The target is sirohydrochlorin cobaltochelatase from Planctomycetota, possibly a single domain of it.

Target sequence: MQWLHDDTGTDSLGIVLIAHGSRRQSANEELERVAEGLRSRGFGCVVPSYLELAHPLIVEGGDICVTRGAKTILLLPYFLSSGRHVAEDLERARKELQERYADKVFLLAGPLGPHSLLVDILQQRVAEALVERDHISTSAQVD

Starting nanobody, numbered sequentially along the chain: QVQLQESGGGLVQPGGSLRLSCAASGTGAGIYSAGWYRQAPGKERELVASITRRGKIDYAESVEGRFTISRDNVKNTLYLQMNSLKPEDTAMYYCRDYETLSWGQGTQVTVSS

Co-folded model of the target and the binder:
């Protein structure tokens, strides 16, 4: 299987895909589906990881990426936005991993928003709701 | 491809003990970073205990002091020693390997008087 990029950094890229975490395992399963979506796009090492309440935690996810041979590890938040507390936790995790693995490169991406694709998603949701409203109105008028 | 199999469940009276095992098999089998989960009828699956590759252990508050997670890297097996069992511990218990993201098939624990 060929990596998304053929340069040396891309061939050895690991992604720590990060959500808040939940004691409810069903809530954590969304992140696993997102991780599979990234894998289908050619990212061979994607590890769903959590800030709290679920495993693996972020640092553990980074350890897993290194164990799988990653040389560059990207901490990739699956949040719309990061408040100060979350941003500090993410940077602390990156620094801890970087100290643990001096010969690796640990990067931290920004959150999902702001991003124009999120507005496109919202527009789609409006369209879907209006179709549902029309089906409800049509069904109520039919005798 | 790693396969996980839980065993050691059963029917036990309150106050009793059980030891669950989760054996890993298949190519590249090993248990390093893993956890035990449980799911009672009508409830969501919840984390019970976890152990990291470096040996850090965490427990759910409801089981702390009564349950002990451990692993044997020679046998590729994860254990959960459950003491002082209560009716609310009744559930299907699953192991999960965090490095392969694999789930076991589960073993039933029933605690009833």
């Amino acid at each position: 299987m060929q990596w998304l990029h053929d340069d040396t950094g891309t061939d050895s890229l690991g992604i720590v895909l990060i959500a808040h975490g939940s004691r409810r395992q069903s809530a954590n399963e969304e992140l696993e589906r997102v991780a599979e979506g990234l894998r289908s796009r050619g990212f061979g090492c994607v590890v769903p990881s959590y800030l709290e309440l679920a495993h693996p935690l972020i640092v553990e996810g980074g350890d897993i990426c290194v164990t799988r041979g990653a040389k560059t590890i990207l901490l990739l938040p699956y949040f719309l936005s990061s408040g100060r507390h979350v941003a500090e936790d993410l940077e602390r995790a990156r620094k801890e991993l970087q100290e643990r693995y001096a010969d690796k490169v640990f990067l931290l991406a920004g959150p999902l928003g702001p991003h124009s694709l999120l507005v496109d998603i919202l527009q789609q949701r409006v369209a879907e709701a209006l179709v549902e409203r029309d089906h409800i109105s049509t069904s109520a008028q039919v005798d | 491809q790693v396969q996980l199999q839980e065993s050691g469940g059963g029917l036990v009276q309150p106050g009793g003990s059980l030891r669950l095992s989760c054996a890993a098999s298949g190519t590249g089998a090993g248990i390093y970073s893993a956890g035990w989960y449980r799911q009672a009828p009508g409830k969501e699956r919840e984390l019970v205990a976890s152990i990291t590759r470096r040996g850090k252990i965490d427990y759910a508050e409801s089981v702390e002091g009564r349950f002990t997670i451990s692993r044997d890297n020679v046998k590729n097996t994860l254990y959960l020693q459950m003491n002082s069992l209560k009716p609310e511990d009744t559930a299907m218990y699953y192991c999960r390997d965090y490095e392969t993201l694999s789930w076991g098939q589960g073993t039933q624990v029933t605690v009833s008087s």

All structures and outcomes here are computed, and none has been confirmed by experiment.

The binder's Ser50, in CDR2, has no assignable contacts, because the starting design cannot be placed reliably on the target. Is the serine 50 to valine variant predicted to strengthen or weaken binding?

Prediction: Strengthen it, and this variant becomes the incumbent, the best design so far. Val50 rests against the target's His55, probably offering the ring a better nonpolar surface than serine does.

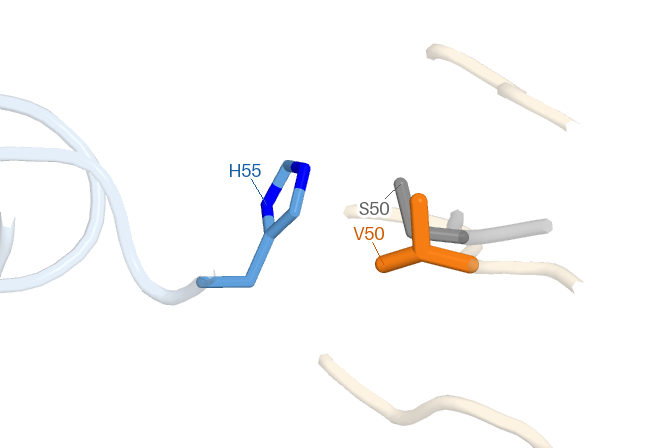
Serine 50 to valine near the target's His55, with the old side chain gray, the new one orange and target residues blue. Throughout, dashed lines are the polar contacts of just the one model drawn; a bond that most other predictions lack is treated as absent in the text.

The binder's Val50 touches the target's His55, and its Thr52 touches the target's Glu60. True or false: valine 50 to serine with threonine 52 to phenylalanine strengthens predicted binding.

Prediction: False; binding gets much weaker, and the placement becomes uncertain. Undoing the valine gain is a likely contributor, so the phenylalanine cannot be judged separately.

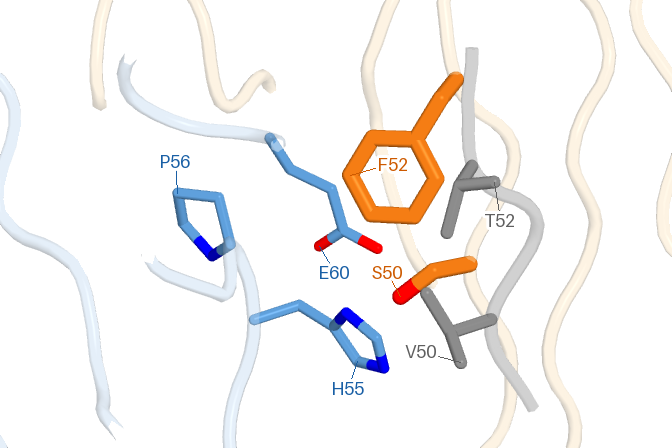
Valine 50 to serine and threonine 52 to phenylalanine, with the target's His55, Pro56 and Glu60.

While the binder's Thr52 meets the target's Glu60, its Tyr98 in CDR3 lies against the target's His55 and Pro56. If you don't mind my asking, does threonine 52 to asparagine with tyrosine 98 to glutamate reduce the predicted hold?

Prediction: Yes, sharply, leaving no dependable docking. Glutamate may be a poor substitute for an aromatic ring against histidine and proline, though asparagine could also contribute.

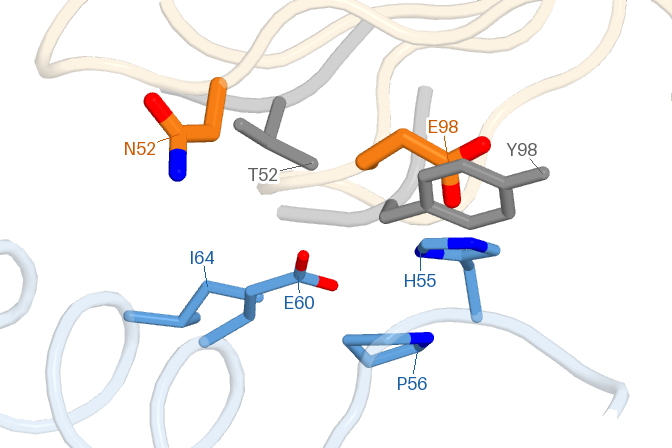
Threonine 52 to asparagine and tyrosine 98 to glutamate, with the target's His55, Pro56, Glu60 and Ile64.

The binder's Leu101, in CDR3, contacts Pro48 on a target strand. Classify the effect of leucine 101 to valine on predicted binding as increased, decreased or unchanged.

Prediction: Decreased, and the binder's position is no longer clear. In this incumbent, the shorter side chain may supply too little packing.

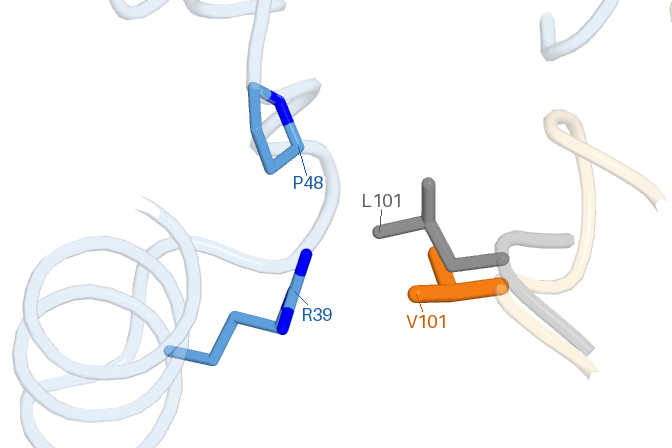
Leucine 101 to valine, with the target's Arg39 and Pro48.

In CDR2, the binder's Arg53 touches the target's Thr67. Its Arg54 forms a salt bridge with the target's Asp63 and lies against the target's like-charged Arg100. Is arginine 53 to tyrosine with arginine 54 to proline expected to strengthen or weaken binding?

Prediction: Weaken it greatly, with no trustworthy complex. Proline cannot form the salt bridge and restricts the backbone, but tyrosine's share is unknown.

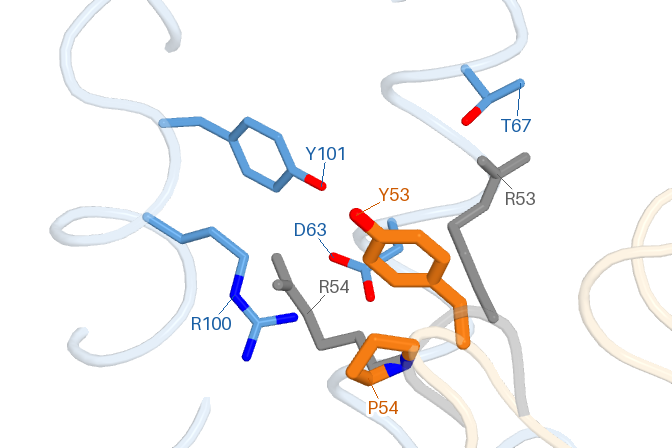
Arginine 53 to tyrosine and arginine 54 to proline, laid onto the earlier pose by the target's Asp63, Thr67 and Arg100.

The binder's Thr52 and Arg53 meet a target helix at Glu60 and Thr67, respectively. True or false: threonine 52 to glutamate with arginine 53 to leucine strengthens predicted binding.

Prediction: True, by a large margin, and this is the new incumbent. Leu53 nestles against the target's Glu60, Asp63 and Ile64, and its backbone hydrogen-bonds to Glu60. The binder's Ser33 gains a hydrogen bond to Glu60 and contact with Ile64.

A closer fit to the helix plausibly outweighs two apparent costs: the binder's Arg54 loses its salt bridge, and Glu52 sits against the target's similarly negative Glu60. Neither mutation can be credited alone.

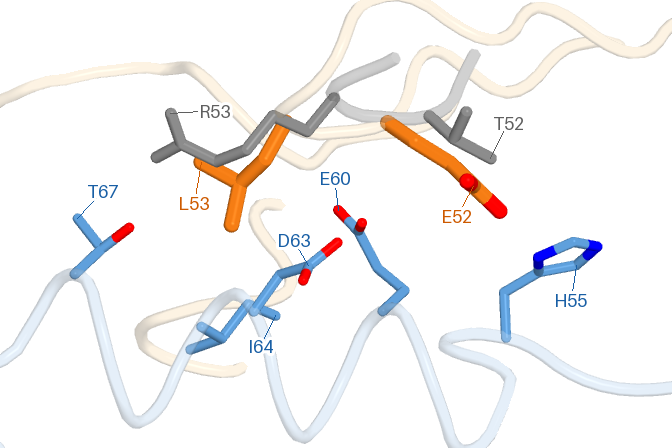
Threonine 52 to glutamate and arginine 53 to leucine, with the target's Glu60, Asp63, Ile64 and Thr67.

The binder's Arg54 still leans on the target's Arg100, and its Tyr98 on the target's His55 and Pro56. May I ask whether arginine 54 to tyrosine with tyrosine 98 to threonine reduces the modelled hold?

Prediction: Yes, severely, and the arrangement becomes doubtful. Threonine probably covers less of the target loop than a ring does, though either mutation could be responsible.

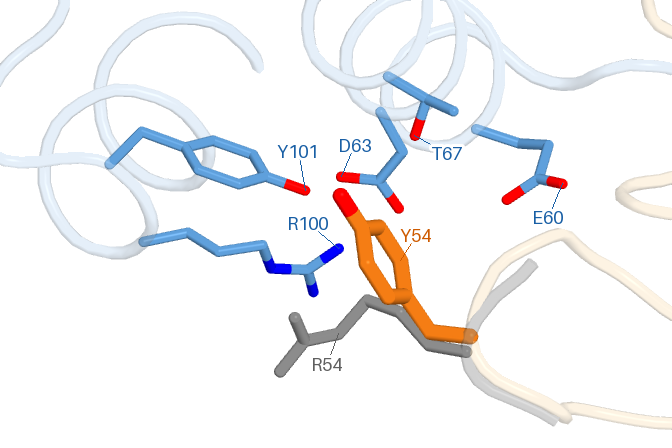
Arginine 54 to tyrosine, laid onto the earlier pose near the target's Asp63, Arg100 and Tyr101.

Those binder residues again start against the target's Arg100 and its His55 and Pro56. Classify arginine 54 to lysine with tyrosine 98 to glycine: is predicted binding increased, decreased or unchanged?

Prediction: Greatly decreased, without a settled placement. Lysine preserves the charge, but glycine removes the ring altogether, so this does not show whether lysine alone would serve.

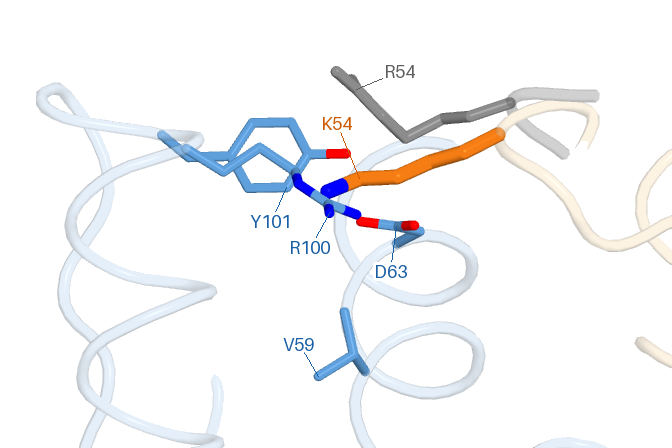
Arginine 54 to lysine, laid onto the earlier pose near the target's Asp63, Arg100 and Tyr101.

The binder's Arg54 sits against the target's Arg100, positive beside positive. Is arginine 54 to serine, on its own, predicted to strengthen or weaken binding?

Prediction: Weaken it greatly. Ser54 makes no lasting contact, and the binder's Leu53 loses its packing with the target's Glu60 and Ile64. Arginines can stack despite their charges, and this contact may brace CDR2 against the helix.

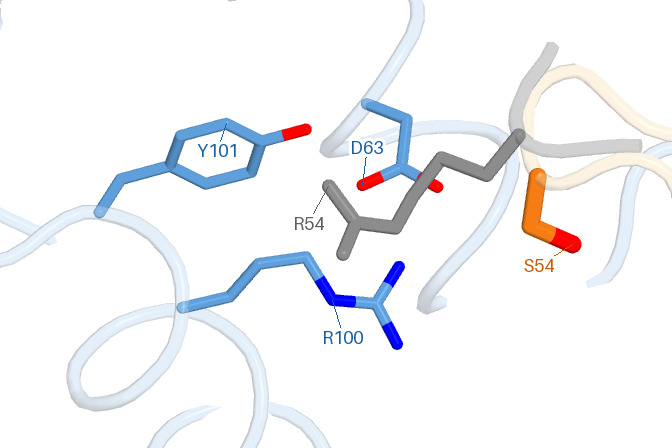
Arginine 54 to serine, with the target's Asp63, Arg100 and Tyr101.

The binder's Asp58, in CDR2, has no consistent partner. Its Glu99, in CDR3, touches the target's Ile64 and makes a backbone hydrogen bond to the target's Arg68. True or false: aspartate 58 to tyrosine with glutamate 99 to proline strengthens predicted binding.

Prediction: True, binding improves, and both mutations pass into the incumbent. Tyr58 reaches the target's His55 and Leu57, Pro99 keeps the glutamate's contacts, and the binder's Leu101 now also meets the target's Glu32. Added ring packing and a stiffer CDR3 are both plausible causes.

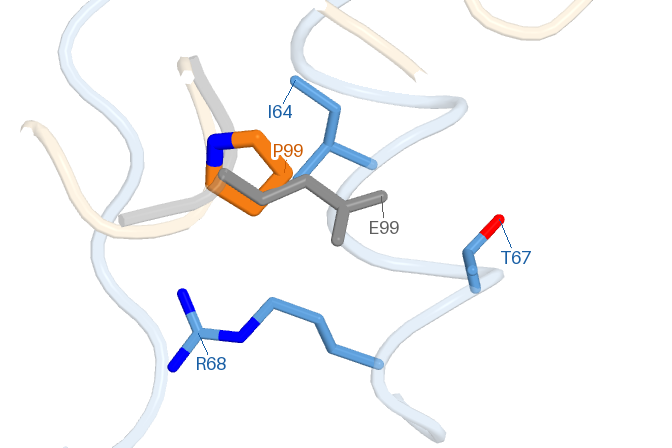
Glutamate 99 to proline, with the target's Ile64, Thr67 and Arg68.

The binder's Ser33, in CDR1, hydrogen-bonds to the target's Glu60 and touches Ile64, while its Tyr98 covers the target's His55 and Pro56. Might I ask whether serine 33 to alanine with tyrosine 98 to phenylalanine reduces the predicted hold?

Prediction: Yes, it does. Both mutations remove a hydroxyl and keep the packing, but Ala33 cannot hydrogen-bond to Glu60. That is the likelier cause, although it is not isolated.

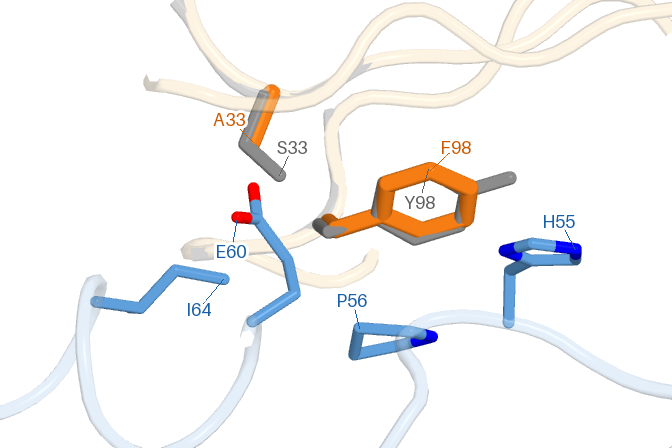
Serine 33 to alanine and tyrosine 98 to phenylalanine, with the target's His55, Pro56, Glu60 and Ile64.

The binder's Ser33 meets the target's Glu60 and Ile64, and its Arg54 meets the target's Arg100. Classify serine 33 to arginine with arginine 54 to asparagine: is expected binding increased, decreased or unchanged?

Prediction: Strongly decreased, with no reliable fit. Arginine may be too bulky at position 33, and asparagine too short at 54.

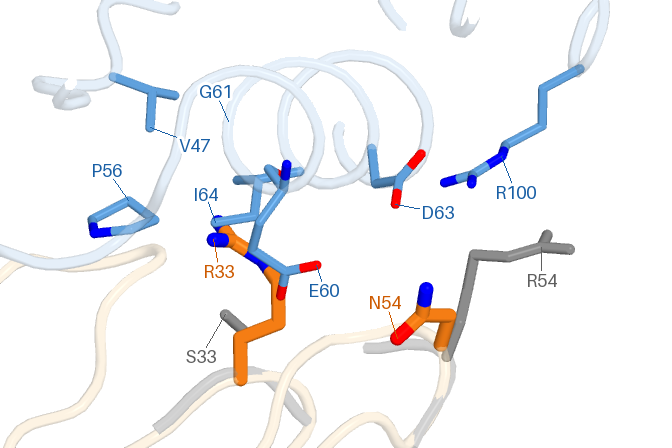
Serine 33 to arginine and arginine 54 to asparagine, laid onto the earlier pose by the target's Glu60, Ile64 and Arg100.

The binder's Leu53 fits against the target's Glu60, Asp63 and Ile64, while its Arg54 contacts the target's Arg100. Is leucine 53 to arginine with arginine 54 to aspartate predicted to strengthen or weaken binding?

Prediction: Weaken it greatly, leaving the docking unresolved. The new charges look complementary to the target, but seemingly cannot replace the original packing.

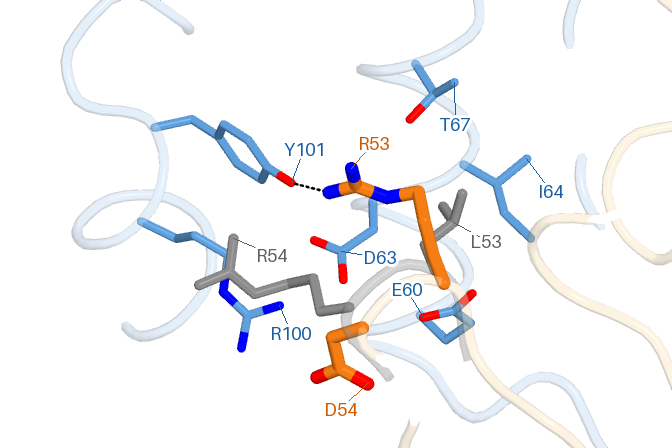
Leucine 53 to arginine and arginine 54 to aspartate, with the target's Glu60, Asp63, Ile64 and Arg100.

The binder's Leu53 lies on the target's Glu60, Asp63 and Ile64, and its Tyr58 on the target's His55 and Leu57. True or false: leucine 53 to aspartate with tyrosine 58 to histidine strengthens modelled binding.

Prediction: False; it gets much weaker, and no clear placement emerges. Aspartate would bring negative charge to an acidic patch, and histidine may cover the loop less well.

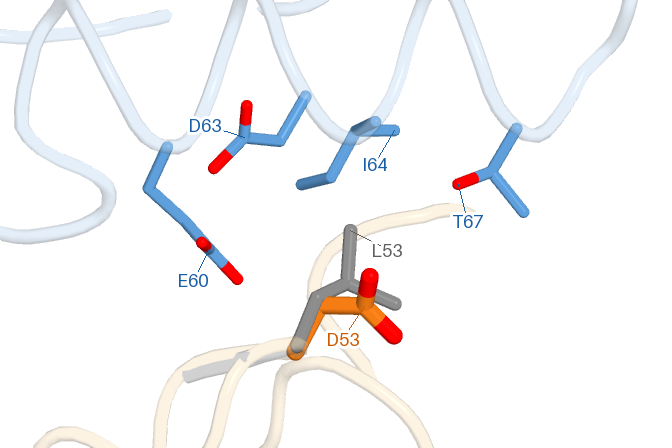
Leucine 53 to aspartate, laid onto the earlier pose by the target's Glu60, Asp63 and Ile64.

The binder's Glu52 and Arg54 each touch a like-charged target residue, Glu60 and Arg100 respectively. If I may ask, does glutamate 52 to tryptophan with arginine 54 to lysine reduce the predicted hold?

Prediction: Yes, drastically, and the complex becomes uncertain. Tryptophan may crowd the helix, or lysine may miss arginine's flat stacking surface.

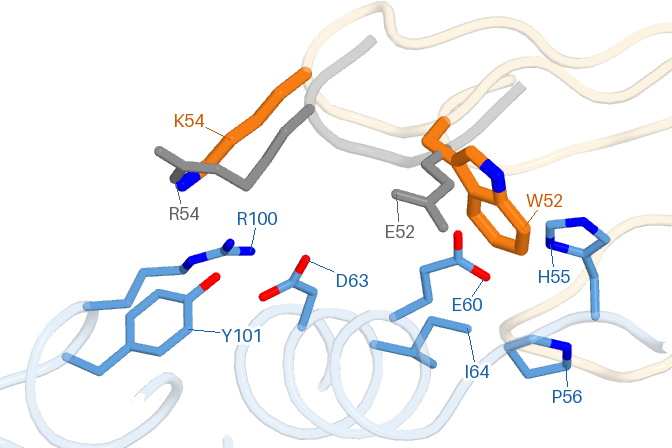
Glutamate 52 to tryptophan and arginine 54 to lysine, with the target's His55, Glu60 and Arg100.

The binder's Leu101 now contacts both Glu32 and Pro48 of the target. Classify the effect of leucine 101 to valine on this incumbent's predicted binding as increased, decreased or unchanged.

Prediction: Essentially unchanged, so the incumbent keeps leucine. Val101 retains both contacts, and the binder's Leu53 also touches the target's Thr67. The same mutation hurt earlier, so better anchoring elsewhere may now make the shorter side chain tolerable.

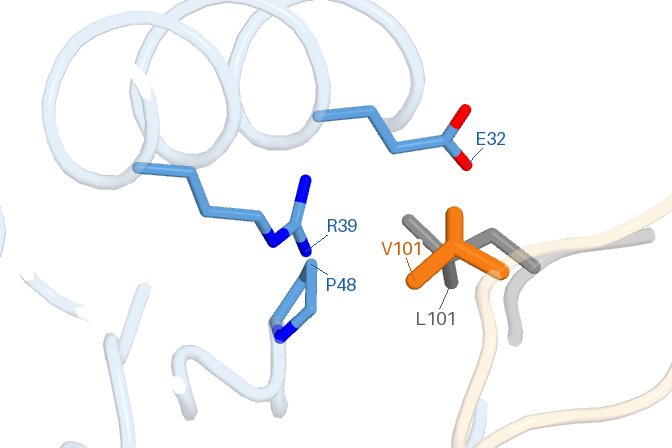
Leucine 101 to valine, with the target's Glu32, Arg39 and Pro48.

The binder's Ser33 and Leu53 both engage the target's Glu60 and Ile64. Is serine 33 to tyrosine with leucine 53 to asparagine expected to strengthen or weaken binding?

Prediction: Weaken it greatly, with no convincing placement. Tyrosine may overfill serine's space, while asparagine gives up leucine's hydrophobic surface.

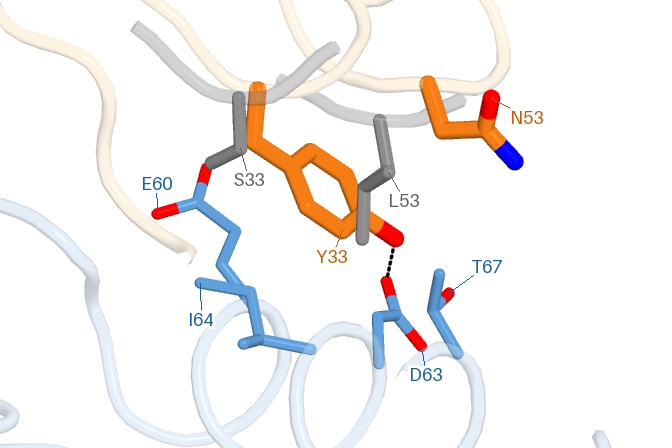
Serine 33 to tyrosine and leucine 53 to asparagine, with the target's Glu60, Asp63 and Ile64.

The binder's Glu52 adjoins the target's Glu60, and its Tyr58 touches the target's His55 and Leu57. True or false: glutamate 52 to lysine with tyrosine 58 to phenylalanine strengthens predicted binding.

Prediction: False; it gets much weaker, and the binder's position is undetermined. The contacts do not explain this, since lysine should complement Glu60 and phenylalanine keeps the ring.

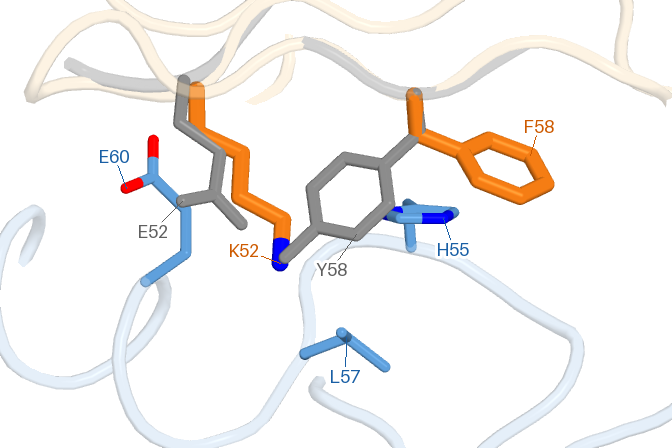
Glutamate 52 to lysine and tyrosine 58 to phenylalanine, laid onto the earlier pose by the target's His55, Leu57 and Glu60.

The best design overall carries serine 50 to valine, threonine 52 to glutamate, arginine 53 to leucine, aspartate 58 to tyrosine and glutamate 99 to proline. It is predicted to bind far better than the start, with a confidently modelled interface.

Final sequence: QVQLQESGGGLVQPGGSLRLSCAASGTGAGIYSAGWYRQAPGKERELVAVIELRGKIYYAESVEGRFTISRDNVKNTLYLQMNSLKPEDTAMYYCRDYPTLSWGQGTQVTVSS

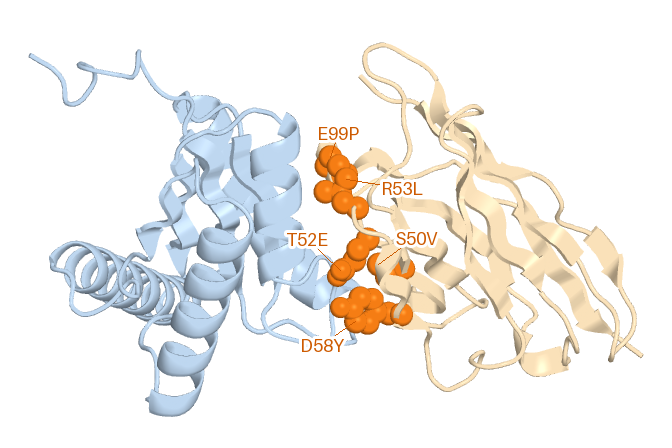
The final complex, with the target pale blue, the binder pale orange and side chains that differ from the start as orange spheres.

The predictions favor nonpolar and aromatic cover for the target's loop from His55 to Leu57, supplied by the binder's Val50, Tyr58, Tyr98 and framework Leu47. Along the target's helix from Glu60 to Arg68, they favor a small hydrogen-bonding residue at binder position 33, a hydrophobic one at 53, and Glu52 and Pro99, although these were changed only in pairs. They also favor keeping the binder's Arg54 against the target's Arg100, while position 101 accepts leucine or valine in the improved design.

Untested contacts complete the modelled interface. The binder's Glu44 forms a salt bridge with the target's Arg24 and a hydrogen bond with Ser26, the binder's Tyr37 touches the target's Gln25, and the binder's Arg96 pairs with the target's Glu32.

The predictions argue against shortening the binder's Arg54 and, less certainly, against bulk at 33, polar side chains at 53 and losing the ring at 98. They also discourage matching charges at the expense of fit, since every variant that removes a like-charge pairing at binder position 52 or 54 is predicted to bind more weakly.